User: The target is the fungal protein YALI0F18403p.

Target sequence: MKIKIKTLIGKEIEMDVEPEDQISVLKEKIEELEGIPPAQQRLVFTGKQLQDEKTIAENKIEAGASLHLVLALRGGN

Starting minibinder: SMEIRRNVEKLLSLLEQIADKIPESREFAREFREKVREGDRRRLIRLLKRQWYKHIDLMLAEKDKEIQAKIEKILDTIPMLVKLLLQ

Backbone model:
Amino acid sequence: MKIKIKTLIGKEIEMDVEPEDQISVLKEKIEELEGIPPAQQRLVFTGKQLQDEKTIAENKIEAGASLHLVLALRGGN
Amino acid sequence: SMEIRRNVEKLLSLLEQIADKIPESREFAREFREKVREGDRRRLIRLLKRQWYKHIDLMLAEKDKEIQAKIEKILDTIPMLVKLLLQ
């Protein structure tokens, strides 16, 4: 199914995901597309920050959903 | 441009709808009006980016679903305006 990832600069990234995919897998796919390490990614959906170990289905993410990609201000080491 | 003006008005309207409940959004509206009036795009973009991060945290903490939804619309509007200002 297709979902959208929205960034601060107004870029929308479309990608295919499966309901059984964990959020950690989504962050890895974003890294492949945008070069942003998963540790620097915060994904927000319906006013909640998504946890890496939960699945797409567990977060009730459906086709056409829009997620916010929030980058860590400092990025860590 | 007309598209920039439309998004400025949209952002101000959204901020005013929650200003009585969210002091940080009331302050953002005041600063935003000031920066728009000054006409310095770089300073305006800097303000918008800083407030976007702040309003993410406000949305995550907000328990009132109606207010939370308005913060989310603010968060959708800010990137559109930043994109337009960078053109």

All structures and binding outcomes here are predicted, not measured.

What does mutating the binder from I to H at position 56 do?

Reply: The design is inferior by the score. Neither it nor the start docks convincingly, so contacts cannot explain why. The start remains the parent sequence, the best so far.

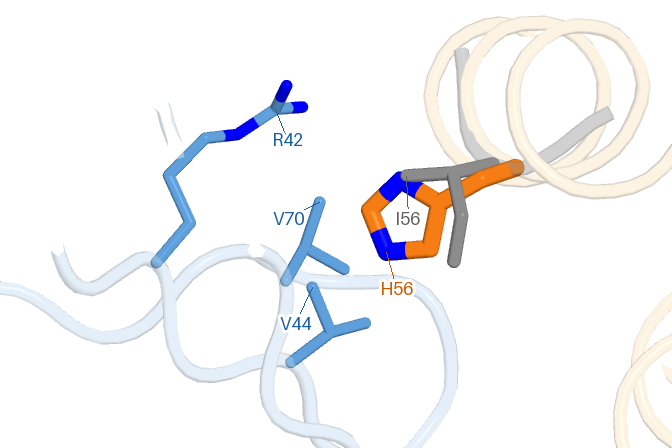
I to H at position 56, with the old side chain gray, the new one orange and target R42, V44 and V70 blue. Only one of the repeated predictions is pictured each time, with dashes for its possible hydrogen bonds; the discussion ignores those that don't recur across predictions.

User: What about Y to R at position 53 with D to Y at position 76?

Reply: Their predicted effect is negative, so both are dropped. There is still no reliable binding mode, and the two mutations' effects cannot be separated.

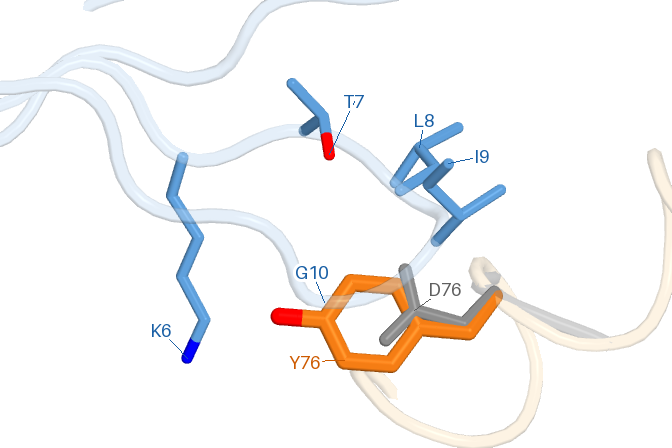
D to Y at position 76, with the old binder laid onto the new pose and target K6 through G10 shown.

User: And P to S at position 79?

Reply: This is predicted to strengthen binding greatly. The binder now docks confidently, and S79 in helix 4 hydrogen-bonds to the backbone of target T7 and L8. Proline cannot donate such bonds and tends to distort helices, so serine may help in both ways. This becomes the parent sequence.

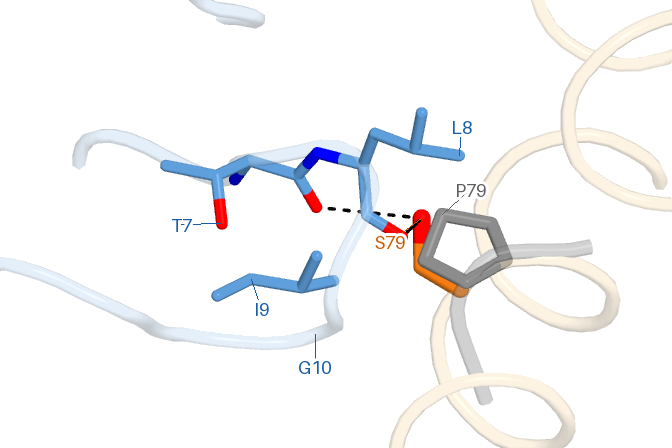
P to S at position 79, with target T7, L8, I9 and G10.

User: How does D to E at position 76 fare?

Reply: It is inferior by the score. Binder D76 forms a salt bridge with target K6 and a hydrogen bond with target H68, whereas E76 holds no lasting contact. The charge is unchanged, suggesting that the longer side chain misplaces it. D76 stays.

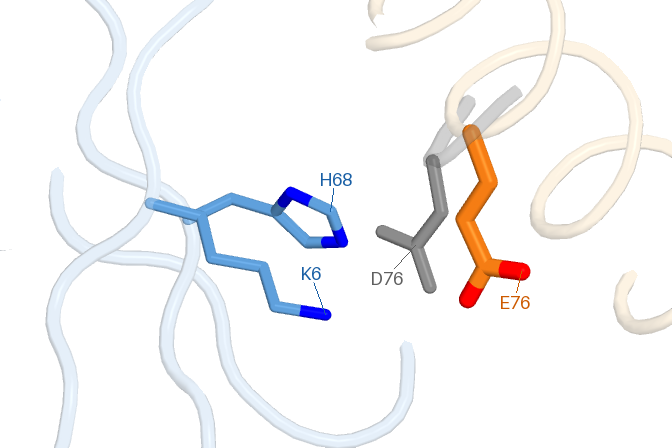
D to E at position 76, with target K6 and H68.

User: What does W to S at position 52 do?

Reply: The predicted effect is strongly negative. W52, on binder helix 3, rests against target L8 and V70, and with serine the docking becomes uncertain. A small polar residue probably cannot cover this hydrophobic patch.

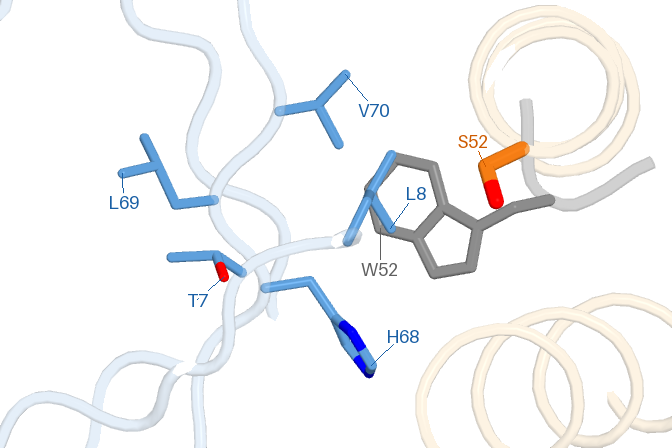
W to S at position 52, with target L8, H68 and V70.

User: And I to E at position 56?

Reply: It is predicted to weaken binding sharply. Binder I56 contacts target V70, while the variant has no dependable placement. Burying a charge against a nonpolar surface is the likely cost.

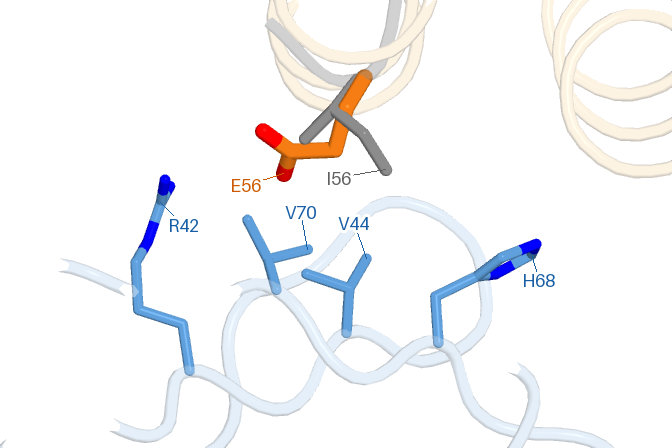
I to E at position 56, laid onto the parent's pose, with target R42, V44, H68 and V70.

User: What about E to T at position 72?

Reply: By the score, this design is inferior. E72 in binder helix 4 lies against target H68, which threonine only grazes, probably because it is shorter. Binder M59 also loses its contact with target G47.

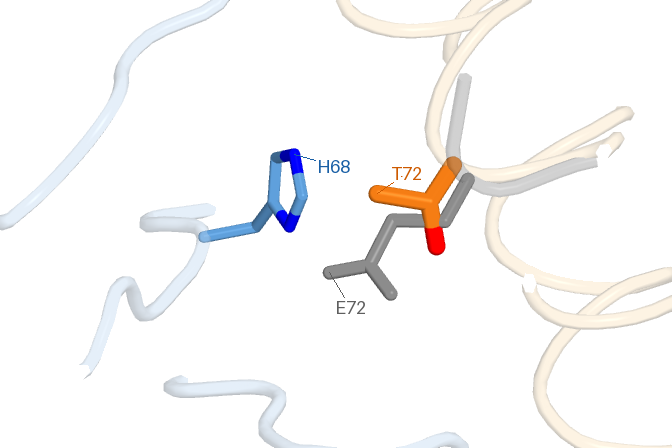
E to T at position 72, with target H68.

User: How about L to Y at position 60?

Reply: The predicted effect is large and negative. L60 in binder helix 3 fits against target V44, G47 and K48, but no clear binding mode emerges with tyrosine. Its ring may be too bulky here.

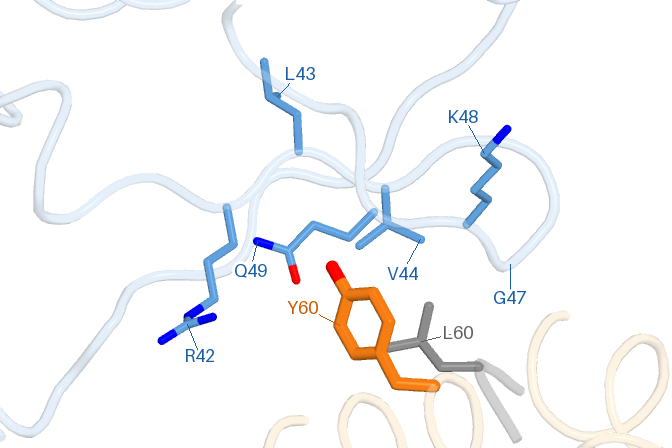
L to Y at position 60, with target V44, G47, K48 and Q49.

User: What happens with V to A at position 82?

Reply: The design is far inferior by the score. V82 in binder helix 4 meets target I9, whereas alanine just brushes target L8. Binder S79 also loses its hydrogen bond to target T7, so bulk here may help seat the helix against that loop.

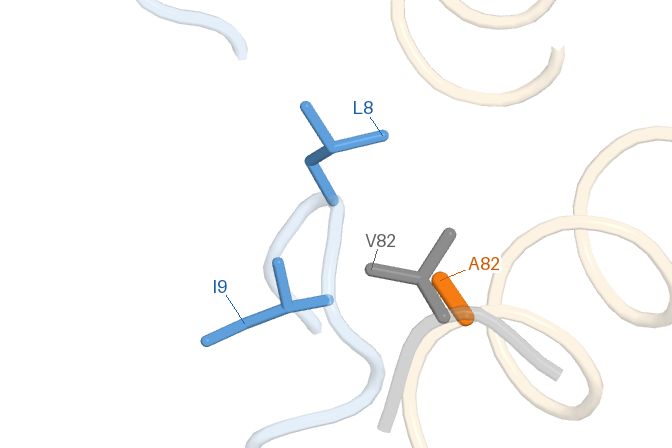
V to A at position 82, with target L8 and I9.

User: And Y to H at position 53?

Reply: This mutation is predicted to weaken binding. Y53 in binder helix 3 covers target L8 and V70, while histidine only skims them and nearby L71. A smaller, more polar ring seems a poorer match for these aliphatic residues.

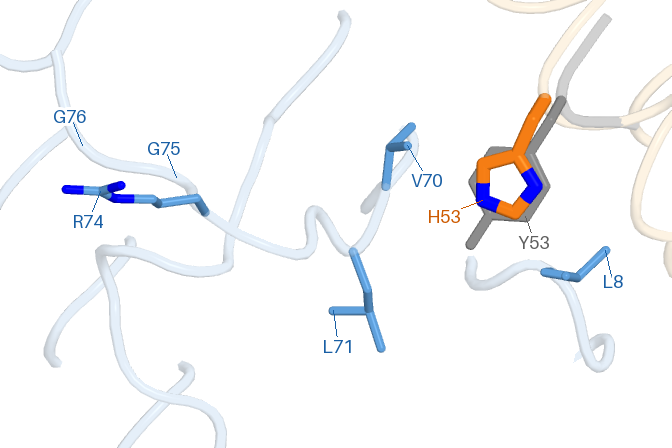
Y to H at position 53, with target L8, V70 and L71.

User: What does M to N at position 59 give?

Reply: A strongly negative predicted effect. M59 in binder helix 3 lies over target G47, and with asparagine the complex is no longer modelled confidently. Glycine has no side chain, so covering it may take methionine's length and flexibility.

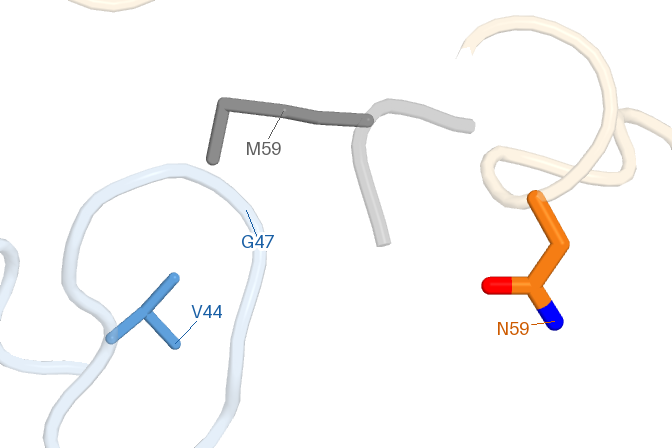
M to N at position 59, laid onto the parent's pose, with target V44 and G47.

User: How about D to S at position 76?

Reply: It is inferior by the score. Serine keeps neither of aspartate's links to target K6 and H68, and binder Y53 loses its packing against target L8. Taken with the glutamate design, this suggests that both charge and length matter.

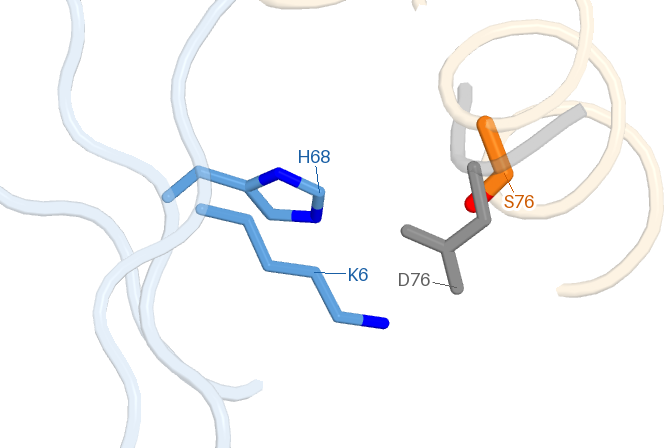
D to S at position 76, with target K6 and H68.

User: And L to F at position 75?

Reply: Binding is predicted to weaken greatly. L75 in binder helix 4 hardly reaches target H68, yet phenylalanine leaves the docking unresolved. So faint a contact does not explain the loss, though the ring might disturb the binder's own packing.

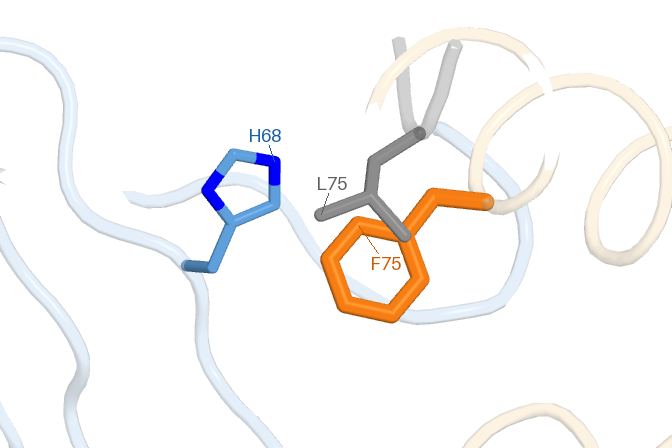
L to F at position 75, with target H68.

User: What about V to I at position 82?

Reply: This design is superior by the score. Isoleucine keeps valine's contact with target I9 and adds target L8. The order of alanine, valine and isoleucine suggests that more aliphatic surface suits this loop. I82 joins S79 in the parent sequence, with none of the intervening mutations kept.

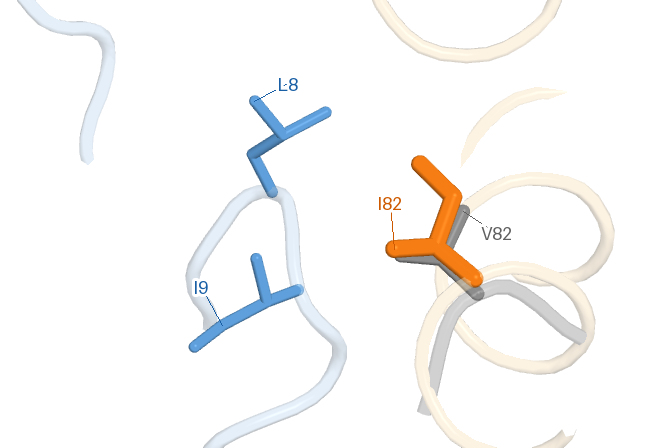
V to I at position 82, with target L8 and I9.

User: How does W to Y at position 52 fare?

Reply: Its predicted effect is negative. Tyrosine still meets target L8 but gives up target V70. Considering serine too, tryptophan's broad ring system appears necessary to span both. W52 stays.

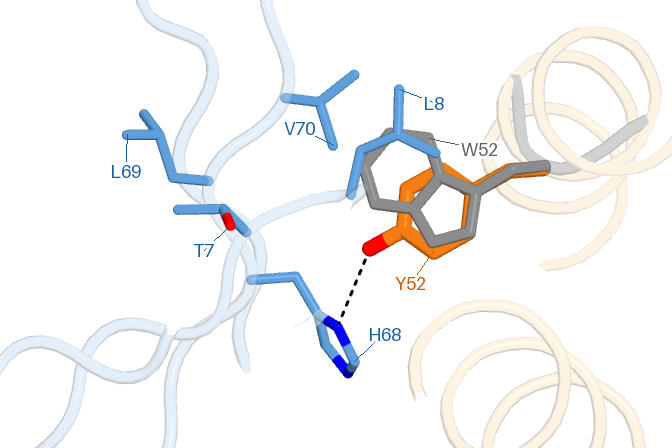
W to Y at position 52, with target L8, H68 and V70.

User: And I to M at position 56 with L to I at position 60?

Reply: Together they are predicted to strengthen binding, and both are kept. Where binder I56 touches only target V70, M56 also reaches target V44 and H68. Binder L60 contacts target V44, K48 and Q49 in this parent sequence, while I60 retains just V44. Methionine's wider reach across the sheet may outweigh that loss, but neither mutation appears alone, so neither can take the credit.

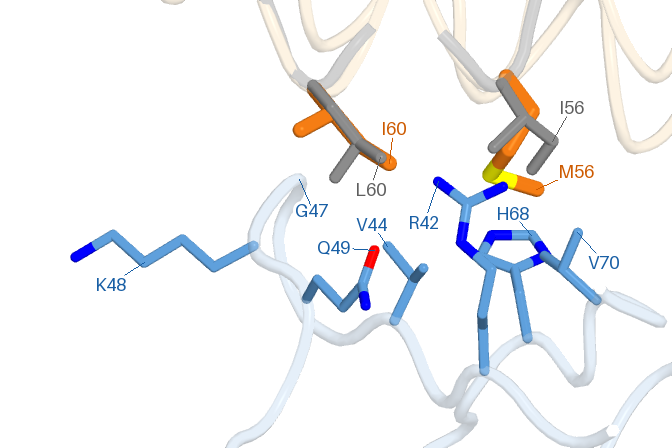
I to M at position 56 and L to I at position 60, with target V44, K48, Q49, H68 and V70.

User: Which design is best overall?

Reply: That last one, which is far superior to the start by the score and differs from it by M56, I60, S79 and I82.

Final sequence: SMEIRRNVEKLLSLLEQIADKIPESREFAREFREKVREGDRRRLIRLLKRQWYKHMDLMIAEKDKEIQAKIEKILDTISMLIKLLLQ

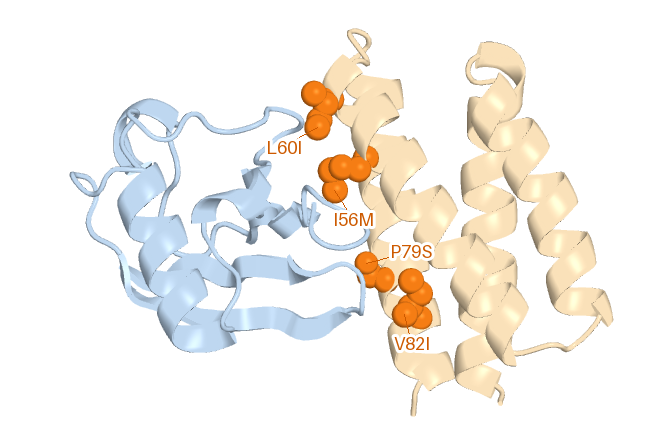
The final complex, with the target pale blue, the binder pale orange and side chains that differ from the start as orange spheres.

User: What does this target want from a binder?

Reply: The predictions favor hydrophobic cover of target L8, I9, V44 and V70, bordered by well-placed polar contacts.

On binder helix 3, that means large aromatics, W52 and Y53, over target L8 and V70. Nonpolar M56 and I60 lie on the target's sheet, and the long M59 reaches target G47. Binder D57 forms a salt bridge with target R42, though no design tests it.

On helix 4, they favor a small hydrogen-bond donor, S79, at the backbone of target T7 and L8, and a sizeable aliphatic, I82, against target L8 and I9. The short acid D76 pairs with target K6, while the longer E72 hydrogen-bonds to target H68.

In the binder, the predictions disfavor proline at 79, smaller side chains at 52, 53, 59, 72 or 82, histidine or glutamate at 56, tyrosine at 60 and phenylalanine at 75. At 76, they disfavor both removing the charge and lengthening the side chain that carries it.